Student: The target is deoxyhypusine hydroxylase from Pentapetalae, possibly a single domain of it: MGSLDAATTTESGSNIEQFLGDRLLDRTLPISERFRALFSLRNLKGSAPRNALIHAIRDSSNLLAHEAAFALGQMQDYEAIPALAAVLNDLSLHPIVRHEAAEALGAIGLESSVPLLKNSLL

The starting nanobody, numbered sequentially along the chain, is: QVQLVESGGGLVQAGGSLRLSCAASGRAFDSYDVAWFRQAPGKEREFVAAVLWNGKTYYADSVKGRFTISRDNAKNTVFLQMNSLKPEDTAVYYCAAGYPRESPRSPSEYDYWGQGTQVTVSS

The two are predicted to dock like this:
């Protein structure tokens, strides 16, 4: 039971994030399973969760895409800004998804400037 | 915004090898899907290979088994190793980056493009 754990632990962590990303982006899965992966990924930190969510913004499900953009805004990861800007500028995407991308950009930018804004208002 | 610069093109004999590089500048390279396209004179731009942000790869049937795409996020670079080159591989090779939603094979789904590098395969 435990003797093989050392051989498999060298791939832990990144393997679970890759697994969740793959489930999020697998259009053959039931939408409920894709949302479970989304909600798991938004609670993680780092490039793998961010990049999986970035790619989910363009999903054919507008609700899933909207939730992915919302999650990126909540995660406050500056590295998501170029991807969110690209979504906002893509007029072929649904307006509700583009609107949420704009809100996410504002949330990332607003949170990064909050300490400076507080000081200037005092 | 990312800027892409291709290099490594040139003249090579049939059966030879070349390694193309696509160097990216700008933020968040590791979030992009990156692809190689090629365009021969008088032809439409055609898909060659792609590597997604998660390492998954795709190849055109005409290059499968001969070309290998890879990425090095630490160097902000994507490579195309081209082996067993044929005269039909002669083209300008373009690197592209973006967030394709339906197919990594469609040029319209990539936002940023390099200037291209010429590959010429002589018999």
């Amino acid at each position: 039971m435990g003797s093989l754990d050392a051989a498999t632990t060298t791939e832990s962590g990144s393997n679970i994030e890759q697994f969740l990303g793959d489930r999020l982006l697998d259009r053959t899965l039931p939408i409920s399973e894709r949302f479970r992966a989304l909600f798991s990924l938004r609670n993680l930190k780092g490039s793998a969760p961010r990049n999986a969510l970035i790619h989910a913004i363009r999903d054919s499900s507008n609700l899933l895409a909207h939730e992915a953009a919302f999650a990126l805004g909540q995660m406050q990861d500056y590295e998501a800004i170029p991807a969110l800007a690209a979504v906002l500028n893509d007029l072929s995407l649904h307006p509700i998804v583009r609107h949420e991308a704009a809100e996410a950009l504002g949330a990332i930018g607003l949170e990064s400037s909050v300490p400076l804004l507080k000081n200037s208002l005092l | 915004q990312v800027q892409l610069v291709e290099s490594g093109g040139g003249l090579v004999q049939a059966g030879g090898s070349l390694r193309l590089s696509c160097a990216a500048s700008g933020r968040a390279f590791d979030s992009y899907d990156v692809a190689w396209f090629r365009q021969a004179p008088g032809k439409e731009r055609e898909f060659v290979a792609a590597v997604l942000w998660n390492g998954k790869t795709y190849y055109a049937d005409s290059v499968k088994g001969r070309f290998t795409i890879s990425r090095d996020n630490a160097k902000n670079t994507v490579f195309l190793q081209m082996n067993s080159l044929k005269p039909e591989d002669t083209a300008v090779y373009y690197c592209a980056a973006g967030y394709p939603r339906e197919s990594p094979r469609s040029p319209s789904e990539y936002d940023y493009w390099g200037q291209g590098t010429q590959v010429t395969v002589s018999s």

Tutor: The structures and outcomes we discuss are computed by a model, so they are plausible predictions that no measurement has confirmed.

Student: What happens to binding if we go with D30S+Y99H?

Tutor: It is predicted to get much weaker. In the binder's CDR1, D30 forms a salt bridge with target R50, which neutral serine loses, although it hydrogen-bonds to target N51. In CDR3, Y99 rests against target I54, H55, R58 and A83, and the smaller histidine no longer reaches R58. Either loss could matter, since the edits come together.

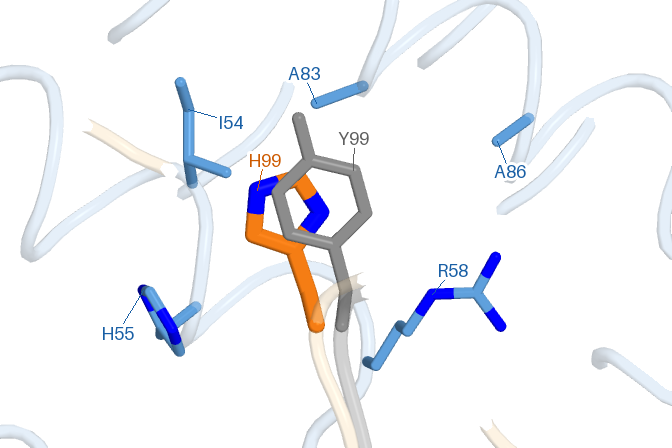
Y99H is shown beside target I54, H55, R58, A83 and A86, with the old side chain gray, the new one orange and the target's residues blue. Each close-up shows one of several predicted models, with close polar atoms joined by dashes; the description keeps to bonds found in a majority of the models.

Student: If R101S were adopted, would it be worth keeping?

Tutor: Not especially; predicted binding barely changes, so the parent sequence stays. In CDR3, R101 lies against target R58 and L93 and hydrogen-bonds to S92. With serine the pose shifts: it still touches R58 and makes hydrogen bonds involving backbone atoms with target R27 and R58, while binder D111 forms a salt bridge with R58. The new contacts may offset the lost ones.

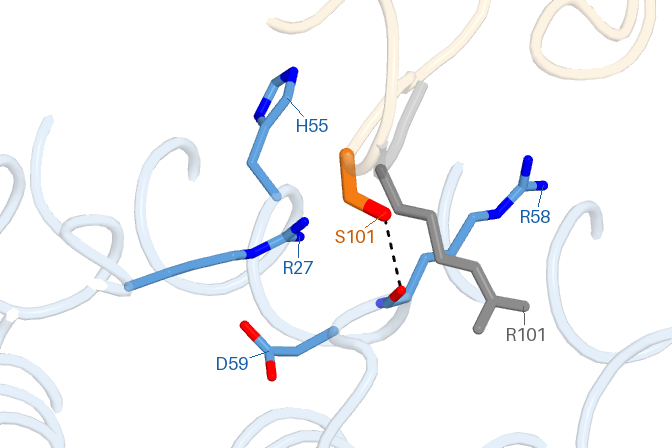
R101S is shown near target R27, H55, R58 and D59, with the old binder overlaid on the new pose.

Student: Is binding to the target preserved in the S31L+R101K design?

Tutor: No, predicted binding is sharply reduced, and the model cannot place the binder reliably. S31 in CDR1 only grazes target N51, I54 and H55, so leucine might crowd that spot. Lysine keeps the charge at binder position 101, which already tolerates serine. That makes S31L the likelier cause, though it is not isolated.

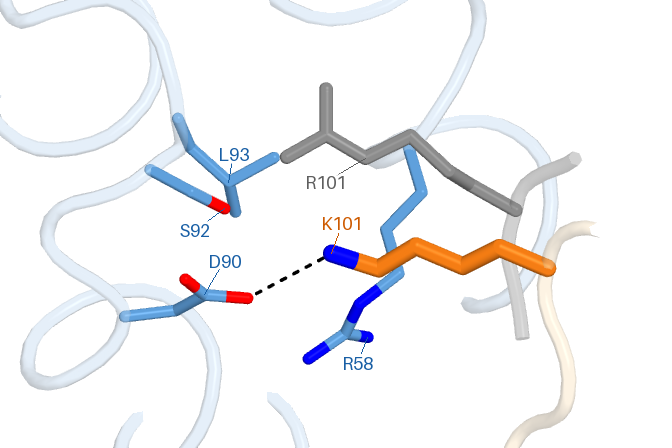
R101K is shown near target R58, D90, S92 and L93.

Student: Describe the change in predicted affinity resulting from N54Y.

Tutor: Predicted affinity falls steeply. N54 in CDR2 brushes target Q18 and D22, and tyrosine only brushes Q18, so the ring adds little. Binder D33 loses its hydrogen bond to target H55, although binder S31 gains contacts with N51 and H55, and D111 pairs with R58. The bulky ring may disturb how the neighboring loops sit.

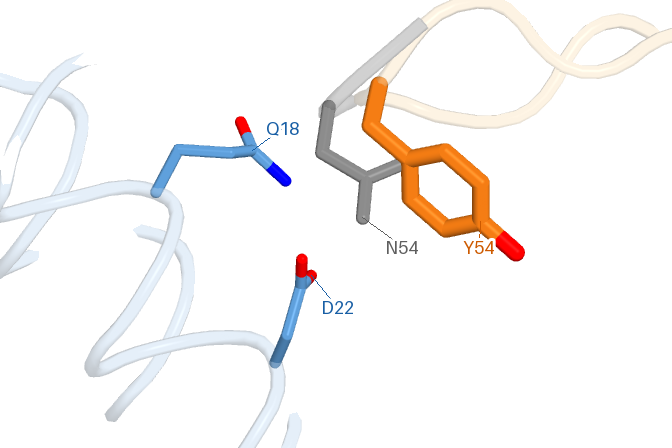
N54Y is shown near target Q18 and D22.

Student: How does the Y99N design fare compared with the parent sequence?

Tutor: It is predicted to fare far worse, with no dependable pose. The tyrosine ring in CDR3 covers target I54, H55, R58 and A83. Asparagine is short and polar, and probably cannot replace that broad packing surface.

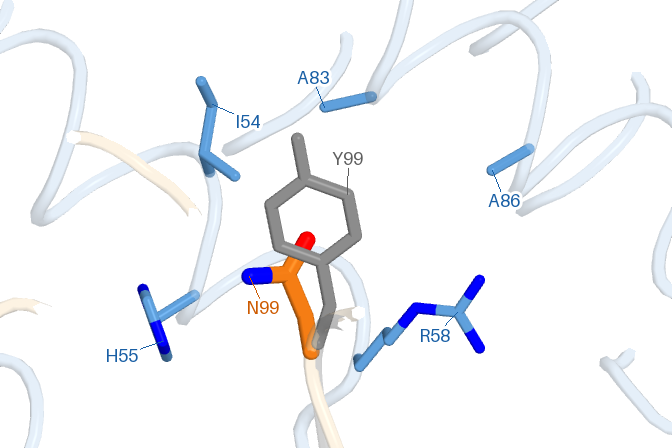
Y99N is shown beside target I54, H55, R58, A83 and A86.

Student: What happens to binding with S31P?

Tutor: It is expected to weaken greatly. Proline skims target N51, I54 and H55 just as serine does, and binder D30 and R101 even gain hydrogen bonds, so the contacts don't explain the drop. Proline restricts the backbone and lacks an amide hydrogen, which may not suit CDR1 here.

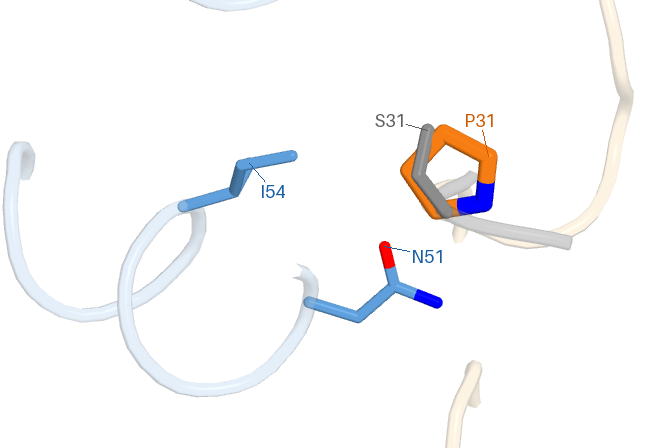
S31P is shown near target N51 and I54.

Student: Would R27L+N54Y be worth adopting?

Tutor: No, predicted binding declines sharply. The binder's R27, in CDR1, lies against target P82, whereas leucine only grazes E79 and P82. The tyrosine in CDR2 finds no lasting contact. N54Y alone already causes a large drop, so we cannot tell what R27L contributes.

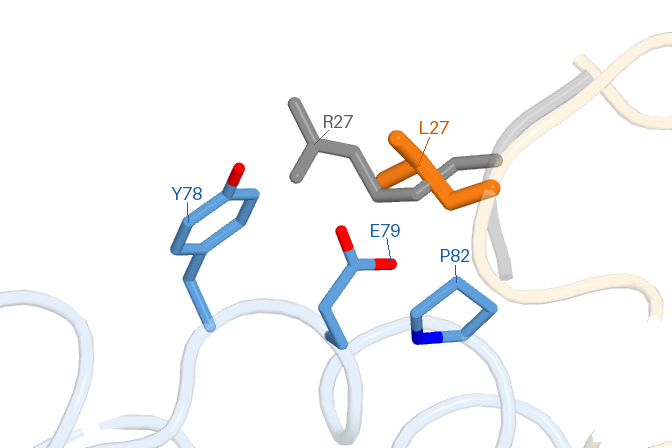
The binder's R27L is shown near target Y78, E79 and P82.

Student: Is binding preserved with R27K?

Tutor: Yes, it is essentially preserved in the prediction, and the parent sequence stays. Lysine makes only light contact with target E79 and P82, giving up arginine's closer fit on P82. That fit seems dispensable, at least when a long, positive side chain remains near the acidic E79.

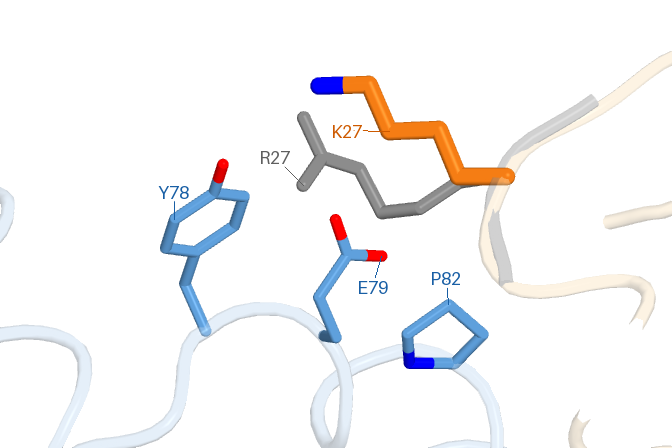
The binder's R27K is shown near target Y78, E79 and P82.

Student: How does predicted affinity change with W53L?

Tutor: It falls a long way, and no reliable pose emerges. W53 in CDR2 spreads across target L25, N51, A52 and H55. Leucine is also hydrophobic, but it probably lacks the broad, flat face needed to span this helical surface.

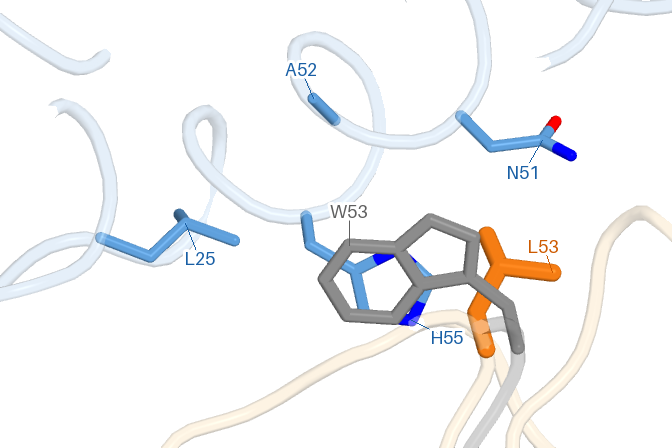
W53L is overlaid on the parent's pose beside target L25, N51, A52 and H55.

Student: How does D111K fare against the target?

Tutor: It is predicted to fare better, and it becomes the parent sequence. Neither residue at this CDR3 position keeps a contact with the target. Elsewhere, binder R27 gains a hydrogen bond to the backbone of target Y78, and binder R101 gains one to the backbone of R58. The effect looks indirect, perhaps because reversing the charge changes how the loop settles.

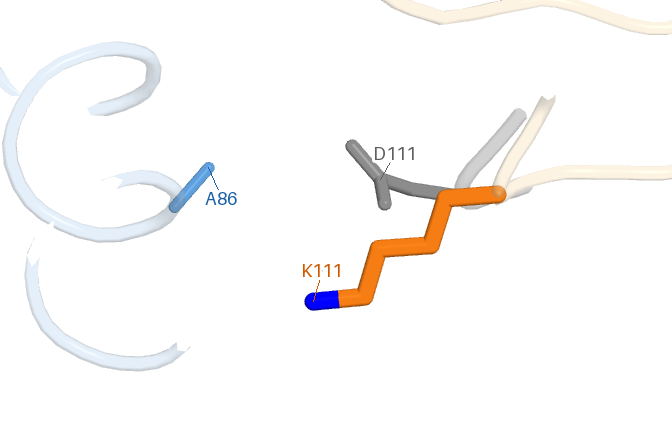
D111K is shown with target A86.

Student: What happens to binding if we go with W53V?

Tutor: It is predicted to get much weaker, and the binder's placement becomes uncertain. In the new parent sequence, W53 hydrogen-bonds to target H55 as well as covering L25, N51, A52 and H55. Valine has neither the reach nor a side-chain donor, which fits the result with leucine.

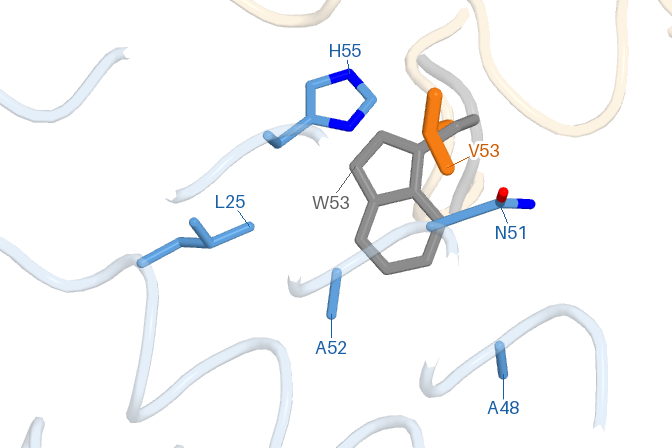
W53V is overlaid on the parent's pose beside target L25, A48, N51, A52 and H55.

Student: If P100I were adopted, would it be worth keeping?

Tutor: Yes, predicted binding improves, so it joins D111K in the parent sequence. P100 in CDR3 has no consistent target contact, and isoleucine only brushes target H55, which hardly explains the gain. Removing proline's backbone constraint may help the loop position the adjacent Y99.

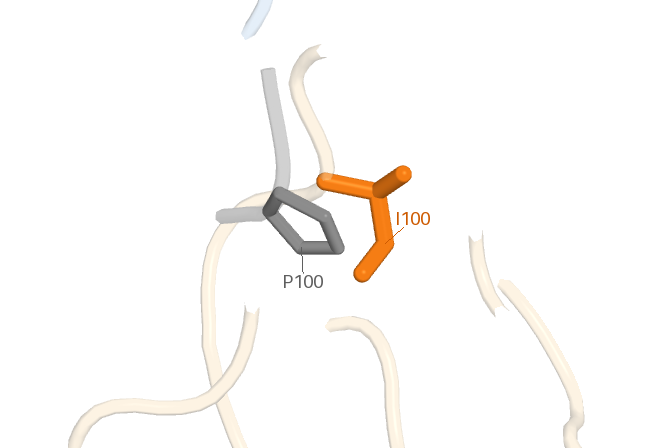
P100I is shown with no target residue close enough to be drawn.

Student: Is binding preserved in the A28L+Y99F design?

Tutor: No, the model has it reduced, and the pose shifts. In CDR1, A28 sits against target P82, and leucine extends that contact to E79. Phenylalanine in CDR3 keeps target I54 and H55 but exchanges A83 for R58. The larger leucine or the missing tyrosine hydroxyl could be responsible; this design cannot separate them.

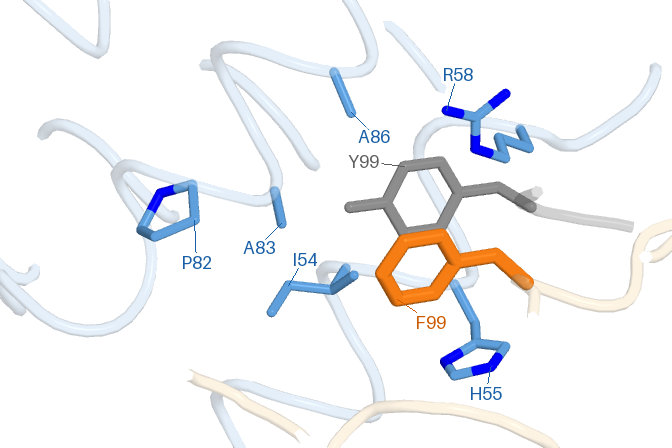
Y99F is shown beside target I54, H55, R58, P82, A83 and A86.

Student: Describe the change in predicted affinity from S31R+W53S.

Tutor: Predicted affinity drops heavily, with no trustworthy pose. Serine removes the CDR2 ring that covers target L25, N51, A52 and H55, while arginine puts a long, charged chain where S31 only skims the target. The other W53 replacements suggest that losing the ring could be enough, so S31R's own effect is unknown.

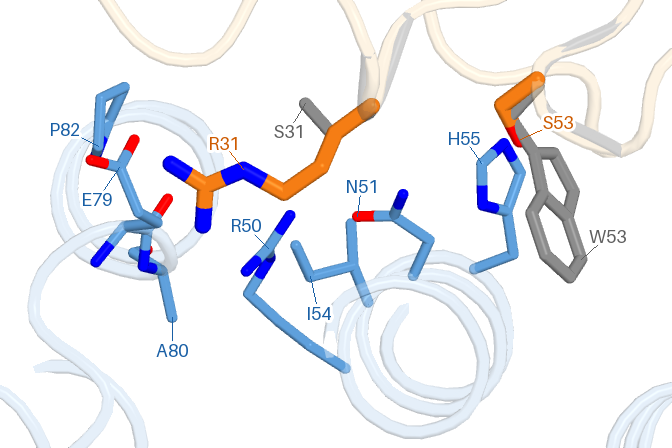
S31R and W53S are overlaid on the parent's pose near target R50, N51, I54, H55, E79, A80 and P82.

Student: How does V34M+R101S fare compared with the parent sequence?

Tutor: It fares better in the prediction, and both edits are carried forward. Neither valine nor methionine at this CDR1 position holds a target contact. S101 keeps the backbone hydrogen bond to target R27 and the packing on R58, but loses the hydrogen bond to R58's backbone. Binder Y99 now also reaches target A86. Methionine may adjust the packing beneath the loops, but R101S was neutral only in an earlier background, so neither edit can take sole credit.

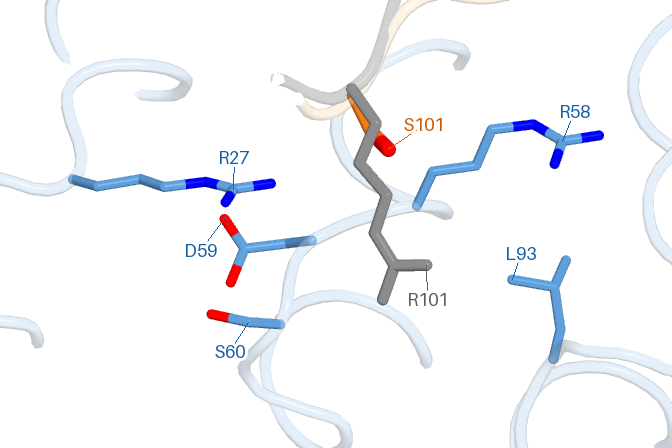
R101S is shown near target R27, R58, D59, S60 and L93.

Student: What happens to binding with Y99R?

Tutor: It is predicted to become far weaker, and the model finds no convincing pose. Y99 now covers target I54, H55, R58, A83 and A86. Arginine replaces the ring with a flexible, positive chain, probably a poor match for a partly nonpolar patch bordered by the positive R58.

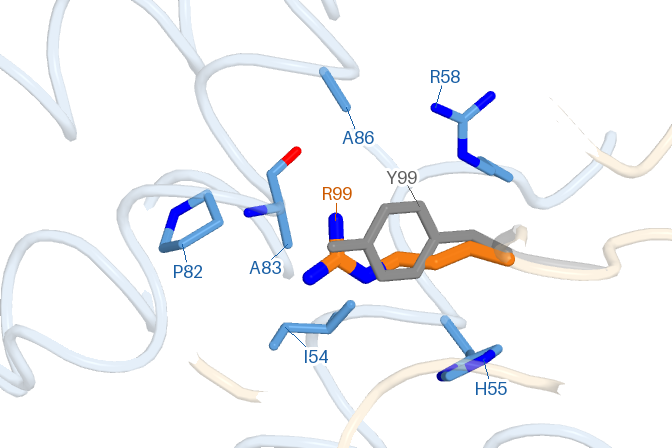
Y99R is overlaid on the parent's pose beside target I54, H55, R58, P82, A83 and A86.

Student: Would N54S be worth keeping?

Tutor: Not especially; computed binding hardly moves, and the parent sequence stays. Asparagine grazes target D22 and serine grazes Q18, while binder R27 gains a hydrogen bond to the backbone of target Y78. This edge of CDR2 seems to accept a small polar residue much more readily than tyrosine.

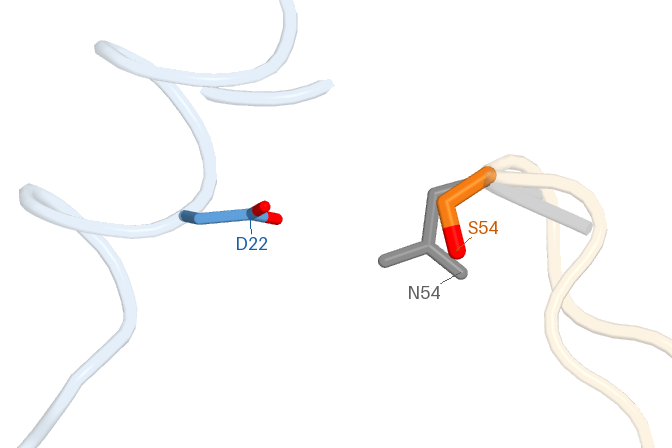
N54S is shown near target D22.

Student: Which design is best overall?

Tutor: The one carrying V34M+P100I+R101S+D111K, which has a confidently modelled interface and is predicted to bind far better than the starting nanobody: QVQLVESGGGLVQAGGSLRLSCAASGRAFDSYDMAWFRQAPGKEREFVAAVLWNGKTYYADSVKGRFTISRDNAKNTVFLQMNSLKPEDTAVYYCAAGYISESPRSPSEYKYWGQGTQVTVSS

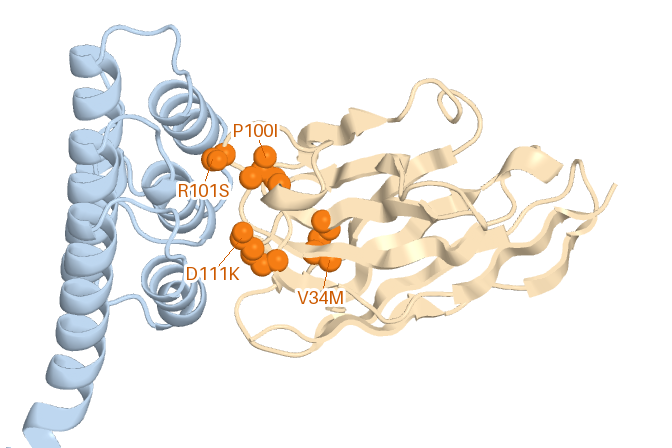
The whole final complex has the target in pale blue, the binder in pale orange and the side chains that differ from the start as orange spheres.

Student: What does this target want from a binder?

Tutor: The predictions favor two large aromatic side chains around target H55. Binder W53 covers N51, A52 and H55 and hydrogen-bonds to H55, while binder Y99 covers I54, H55, R58, A83 and A86. Binder D33 adds another hydrogen bond to H55.

Complementary charges surround this center: binder D30 pairs with target R50, binder R27 with target E79, binder K56 with target D22, and binder E102 with target R27. These pairs are not individually shown to be essential, and lysine serves about equally at binder position 27.

The predicted gains come from edits with little direct contact, isoleucine at binder position 100 and lysine at 111, and from methionine at 34 together with serine at 101. The predictions favor keeping serine at 31 and a small polar residue at 54, and avoiding proline at 31, tyrosine at 54 and, above all, nonaromatic replacements for W53 or Y99.